The target is a VOC domain-containing protein from Actinomycetota.

Target sequence: MGNPIVHFELMVTDPAKAKGFYTKVFDWTIEESSMPGYSMITTGTPPAGGMMAKPEMAPMSALNTYFGVDDVDATLAKAVAAGATTIAPKMEIPGMGYWAMFTDPDGIPIGIFQGQ

Starting binder sequence: MEEYIEELLEDLEEAESVQEIAEAVVDFAKRMVYYGPYFAGPLAALLEGPDPDLDAVARYAEQIVEAVLEEVGLGEYLDEVLEVLREAAERQAR

The two are predicted to dock like this:
């Protein structure tokens, strides 16, 4: 099975300005979700994404990605054995699947998602 | 860090919806751990639509509390926080 990007998140300094920019550049719909400060991005064709303000401690804005995997536990174990550090443990999203996050050896945050 | 737990307990006691419970838990996570902001996306997905599965939202919020308290070494507060969270969620079902 391949490991495609299945979700992405834009971590930005000013969500309102970023929404204005991306809806001018792409045929995206960006709408605030029920969770304050988190907007959902519909791209027209999967993957869909999200947008939120970057963490204050983060030095710069980022595009974070989530890769689809068959088994979050197995992928985390392989990543750690290869030099990654787990930063978010396996979490169940009831009815939807599981996610986790690690930093690669270069410090890049990488999300993984296992669908149900 | 114990100050943030006290704020969470107060917010949970004052919550008037399962969505407010989820908001309080994410705000707590953001203050406690690097990956706290990343809990917002899954909650947004669970809350989407006209009839979200509020039990699923509450169960996910419990997982956030568990993961955060374990990460920061404050597991001694877990039972207390979960009790307050579950009572808050049950209050919304009445």
């Amino acid at each position: 099975m391949g490991n495609p990007i299945v979700h992405f998140e834009l971590m930005v300094t000013d969500p309102a300005k970023a929404k204005g920019f991306y809806t001018k550049v792409f045929d995206w719909t960006i709408e605030e979700s029920s969770m304050p400060g988190y907007s959902m991005i519909t791209t027209g064709t999967p993957p869909a994404g999200g947008m939120m303000a970057k963490p204050e401690m983060a030095p710069m804005s980022a595009l974070n990605t989530y890769f689809g995997v068959d088994d979050v536990d197995a992928t985390l174990a392989k990543a750690v054995a290869a030099g990654a550090t787990t930063i978010a443990p396996k979490m169940e999203i009831p009815g939807m699947g599981y996610w986790a996050m690690f930093t690669d050896p270069d410090g890049i945050p990488i999300g993984i998602f296992q669908g149900q | 860090m114990e100050e943030y737990i006290e704020e969470l307990l107060e917010d949970l006691e004052e919550a008037e919806s399962v969505q407010e419970i989820a908001e309080a838990v994410v705000d707590f996570a953001k203050r406690m751990v690097y990956y706290g902001p990343y809990f917002a996306g899954p909650l947004a997905a669970l809350l989407e639509g006209p009839d979200p599965d509020l039990d699923a939202v509450a169960r996910y919020a419990e997982q956030i509390v568990e993961a955060v308290l374990e990460e920061v070494g404050l597991g001694e507060y877990l039972d207390e926080v979960l009790e307050v969270l579950r009572e808050a969620a049950e209050r919304q079902a009445r």

All structures and binding outcomes here are computed predictions, with no experimental measurements behind them.

## Variant 1: Gln19 to Glu

With binder Gln19 mutated to Glu, predicted binding is essentially unaffected, and the starting design remains the reference. In helix 2, Gln19 rests on target Ser34 and hydrogen-bonds to its backbone. Glu only grazes that residue, which suggests the bond contributes little.

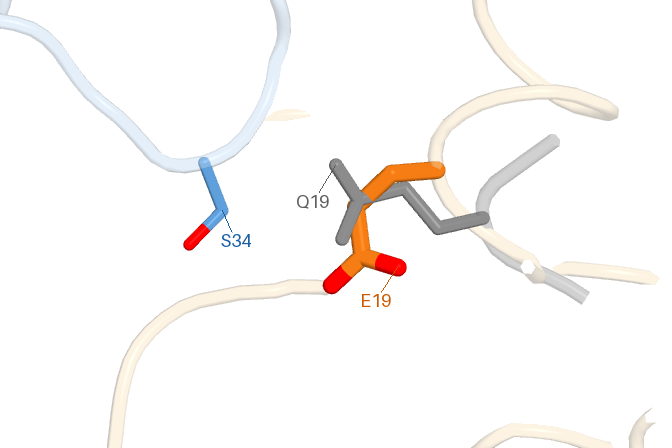
Gln19 to Glu, with the old side chain gray, the new one orange and target Ser34 blue. In every panel, a dashed line is a polar contact in that particular model; the description keeps to bonds found in a majority of the models.

## Variant 2: Ala56 to Ile

Applied to the reference, Ala56 to Ile disfavors predicted binding. Either side chain in helix 4 meets target Pro94, so the added bulk finds no new partner. Some contacts with target Ser34 and Met35 disappear elsewhere, but the local packing offers no clear explanation.

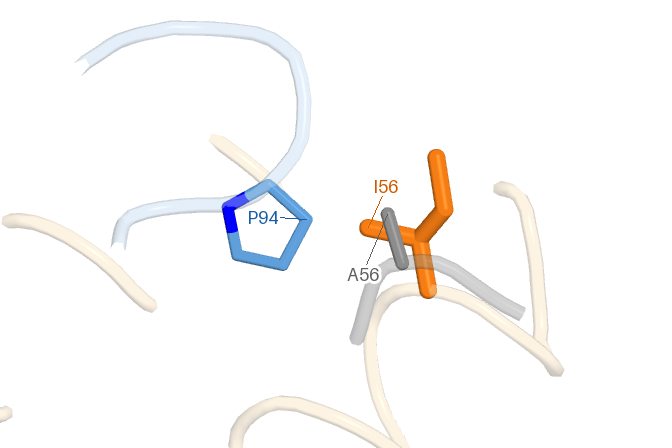
Ala56 to Ile beside target Pro94.

## Variant 3: Glu23 to Arg, Gln92 to Glu

The variant with Glu23 to Arg and Gln92 to Glu is predicted to bind about as well as the reference. Position 23, in helix 2, keeps target Pro36 but releases target Met35. Position 92, in helix 5, has no lasting target contact in either form.

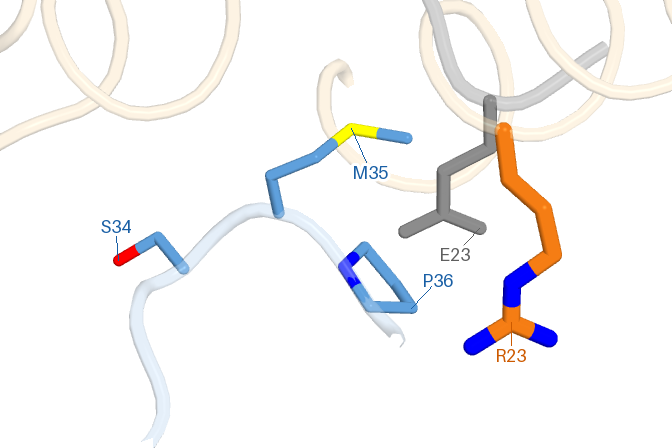
Glu23 to Arg near target Ser34, Met35 and Pro36.

## Variant 4: Glu23 to Lys

With Glu23 to Lys, modelled binding scarcely changes. Like Arg, Lys retains target Pro36 and leaves Met35, while binder Gln19 loses its hydrogen bond. Charge seems to matter little at position 23, and neither reversal is kept.

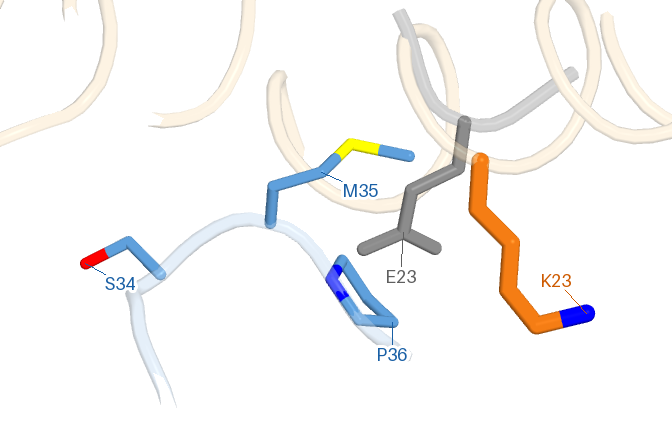
Glu23 to Lys near target Ser34, Met35 and Pro36.

## Variant 5: Gln63 to Trp

Introducing Gln63 to Trp strongly disfavors predicted binding. From helix 4, Gln63 lies against target Met91 and Glu92 and hydrogen-bonds to the latter's backbone. Trp keeps both neighbors but loses the bond, while binder Pro42 leaves target Trp99 and binder Tyr60 leaves target Met91. A slender amide probably suits this strand better than a bulky ring.

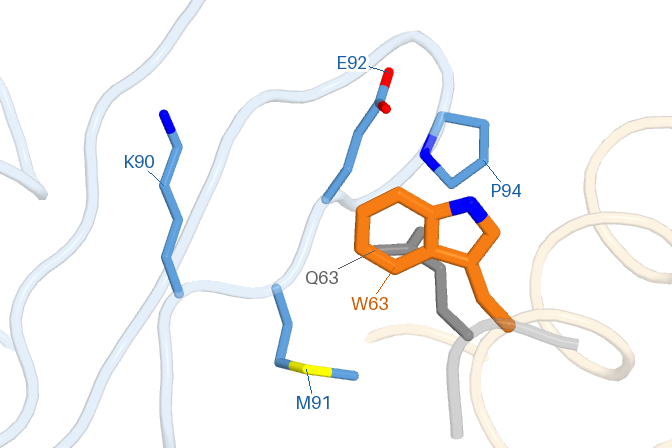
Gln63 to Trp beside target Met91 and Glu92.

## Variant 6: Ala44 to Val

The Ala44 to Val variant is a worse predicted binder than the reference. Ala44, in helix 3, touches target Met35 and Tyr38, and Val also reaches Ser33 and Met40. Binder Glu48 gains hydrogen bonds to target Ser34, but binder Gln19 and Leu47 lose their packing there. The branched side chain may disturb the fit against this loop.

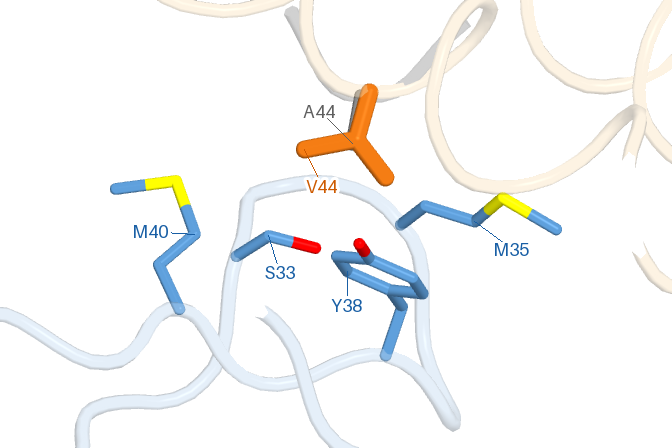
Ala44 to Val among target Ser33, Met35, Tyr38 and Met40.

## Variant 7: Tyr34 to Glu, Ala67 to Val

With Tyr34 to Glu and Ala67 to Val, predicted binding improves, and this variant becomes the reference. Loop position 34 gives up its contact with target Ile87. In helix 4, Val67 settles against target Pro89 and Met91, which Ala hardly reaches. Better coverage of this nonpolar patch is a plausible cause, although neither mutation is tested alone.

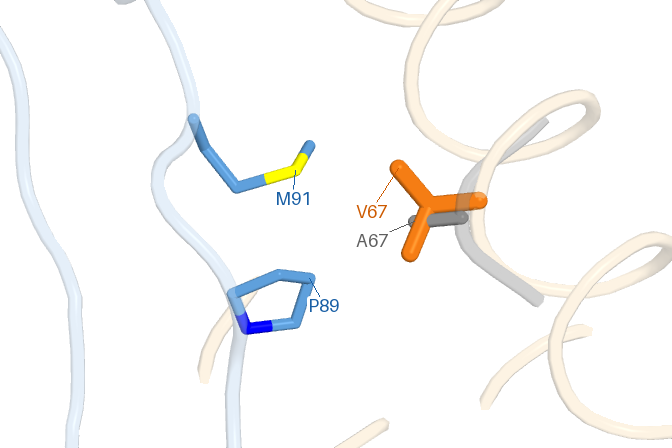
Ala67 to Val beside target Pro89 and Met91.

## Variant 8: Phe39 to Tyr, Ala44 to Lys

Applied to the new reference, Phe39 to Tyr and Ala44 to Lys disfavor modelled binding. Either ring at helix 3 position 39 contacts target Met91 and Trp99. Lys44 extends beyond target Tyr38 to Ser33 and Met40 and forms a salt bridge with Glu9. However, binder Tyr35 loses target Ala88 and Pro89, and binder Tyr38 loses target Trp99. The ion pair apparently cannot offset the combined cost.

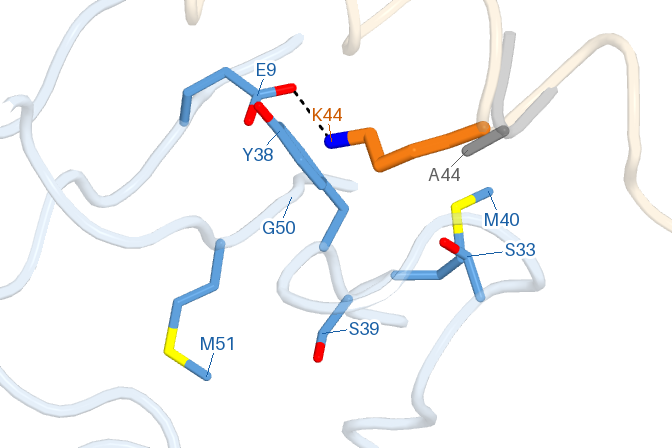
Ala44 to Lys among target Glu9, Ser33, Tyr38 and Met40.

## Variant 9: Ala44 to Arg, Ala45 to Val

The variant with Ala44 to Arg and Ala45 to Val is predicted to bind far worse than the reference. Arg adds target Ser33 and Met40, while position 45 stays on target Met96. Helix 2 loses contacts with target Met35 and Pro36, and binder Leu46 trades target Met96 for Pro94. Enlarging adjacent residues may crowd the interface.

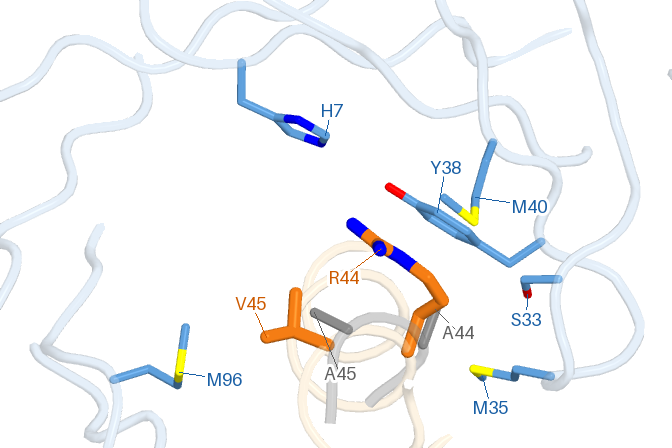
Ala44 to Arg and Ala45 to Val with target Ser33, Tyr38, Met40 and Met96.

## Variant 10: Ala44 to Trp, Gln63 to Thr

With Ala44 to Trp and Gln63 to Thr, predicted binding suffers greatly. Trp reaches target Ser33 and Met40, and helix 2 again loses contacts with target Met35 and Pro36. The shorter Thr63 leaves target Met91 and forfeits the backbone bond to Glu92. Either mutation, or both, could be responsible.

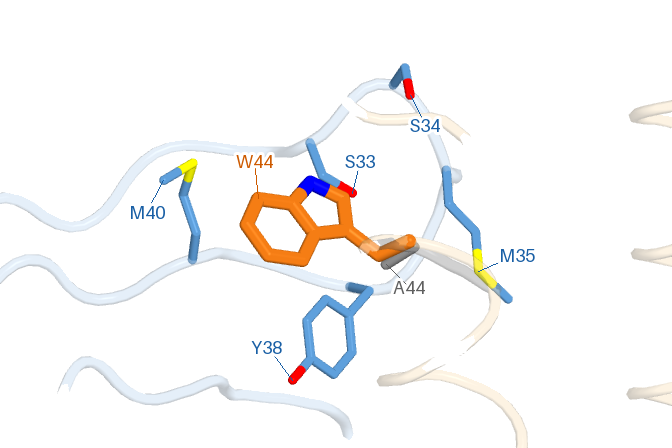
Ala44 to Trp among target Ser33, Met35, Tyr38 and Met40.

## Variant 11: Ala44 to Asn

On its own, Ala44 to Asn disfavors computed binding. Asn keeps target Tyr38, adds Met35 and hydrogen-bonds to Ser33, while binder Ala40 loses target Tyr38. Since polar Asn and nonpolar Val both fare worse despite new contacts, size is the likely constraint.

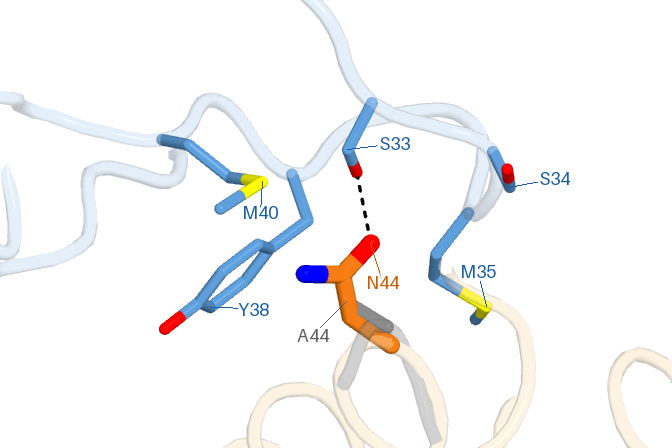
Ala44 to Asn among target Ser33, Met35 and Tyr38.

## Variant 12: Leu47 to Asn, Tyr60 to Phe

Combining Leu47 to Asn with Tyr60 to Phe gives a far worse predicted binder than the reference. Leu47, in helix 3, covers target Ser34 and Met35, whereas Asn merely brushes Ser34. In helix 4, Phe60 preserves the packing along target Met91 to Pro94 but, lacking a hydroxyl, loses the hydrogen bond to Trp99. Binder Gln63 also loses its packing. The two mutations' effects cannot be separated.

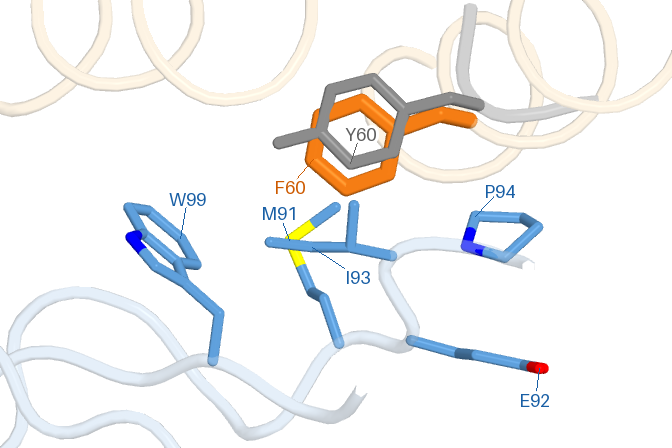
Tyr60 to Phe with target Met91, Glu92, Ile93, Pro94 and Trp99.

## Variant 13: Glu23 to Gln, Tyr35 to His

With Glu23 to Gln and Tyr35 to His, expected binding is about the same, and the reference stands. Gln23 only skims target Met35 and Pro36. At the start of helix 3, His35 keeps target Ile87 and bonds to its backbone but releases Ala88 and Pro89. These changes may balance, or each may matter little.

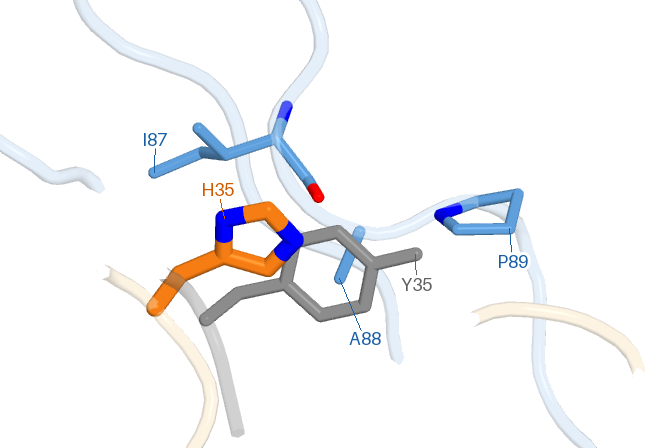
Tyr35 to His beside target Ile87, Ala88 and Pro89.

## Variant 14: Gln63 to Phe

Applied to the reference, Gln63 to Phe strongly disfavors predicted binding. Phe retains target Met91 but loses Glu92 and its backbone bond, and binder Ala56 and Arg59 leave target Pro94. Trp and Thr lack the same bond, supporting the inference that it helps anchor helix 4.

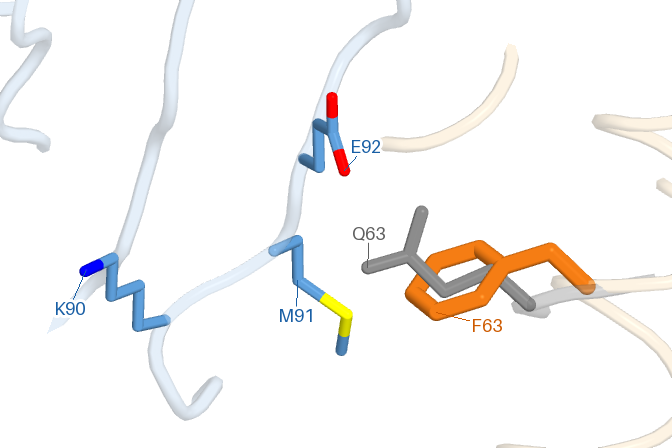
Gln63 to Phe beside target Lys90, Met91 and Glu92.

## Variant 15: Leu47 to Glu, Ala56 to Pro

The variant with Leu47 to Glu and Ala56 to Pro is expected to bind worse than the reference. Glu exchanges packing against target Ser34 and Met35 for a hydrogen bond to Ser34. Pro56 still meets target Pro94, but binder Tyr60 loses target Ile93. Lost nonpolar contact and proline's strain on a helix may both contribute.

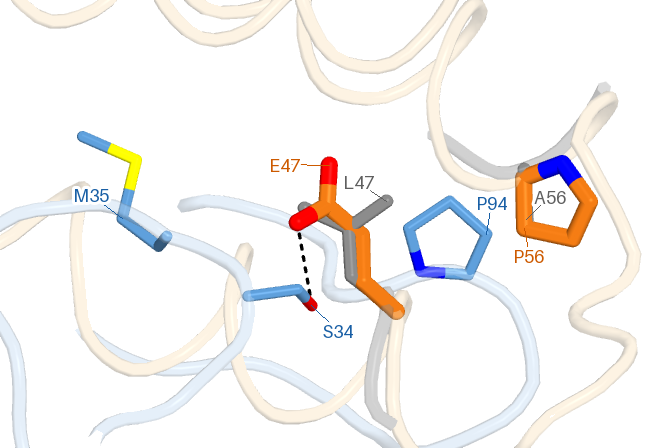
Leu47 to Glu and Ala56 to Pro with target Ser34, Met35 and Pro94.

## Variant 16: Tyr35 to Ala

With Tyr35 to Ala, predicted binding improves, and the mutation is kept. Ala retains target Ile87 and Ala88 but not Pro89, while binder Glu34 gains target Ile87 and binder Leu46 gains target Pro94. With His also tolerated, the tyrosine seems dispensable, and removing the ring may let neighboring residues settle more comfortably.

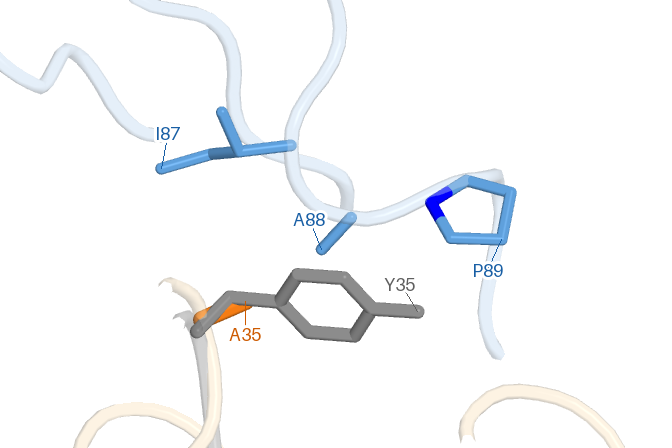
Tyr35 to Ala beside target Ile87, Ala88 and Pro89.

## What the predictions favor

The best design carries Tyr34 to Glu, Tyr35 to Ala and Ala67 to Val, and is predicted to bind far better than the starting design.

Final binder sequence: MEEYIEELLEDLEEAESVQEIAEAVVDFAKRMVEAGPYFAGPLAALLEGPDPDLDAVARYAEQIVEVVLEEVGLGEYLDEVLEVLREAAERQAR

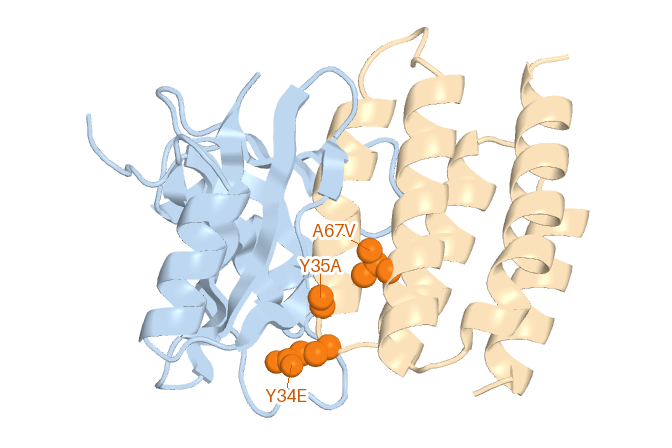
The final complex, with the target pale blue, the binder pale orange and the mutated side chains as orange spheres.

The predictions favor a largely nonpolar face on binder helices 3 and 4, secured by a few hydrogen bonds. Binder Tyr38 lies against target Met11, Trp99 and Met101 and bonds to Asn64, while binder Phe39, Pro42 and Leu46 cover target Met91, Ile93, Met96 and Trp99. These roles rest on modelled contacts, since none of these positions is mutated alone.

Among the tested binder positions, the clearest preferences are Gln63, whose amide reaches the target Glu92 backbone, and a small Ala44 against target Tyr38. Ala also outperforms Tyr at position 35. Paired mutations suggest keeping nonpolar Leu47 and Val67 and the hydroxyl of Tyr60, whereas positions 19 and 23 tolerate changes of charge.

The predictions discourage enlarging Ala44, even to gain a hydrogen bond or salt bridge, placing an aromatic ring at position 63, and replacing Ala56 with Ile or, less certainly, Pro.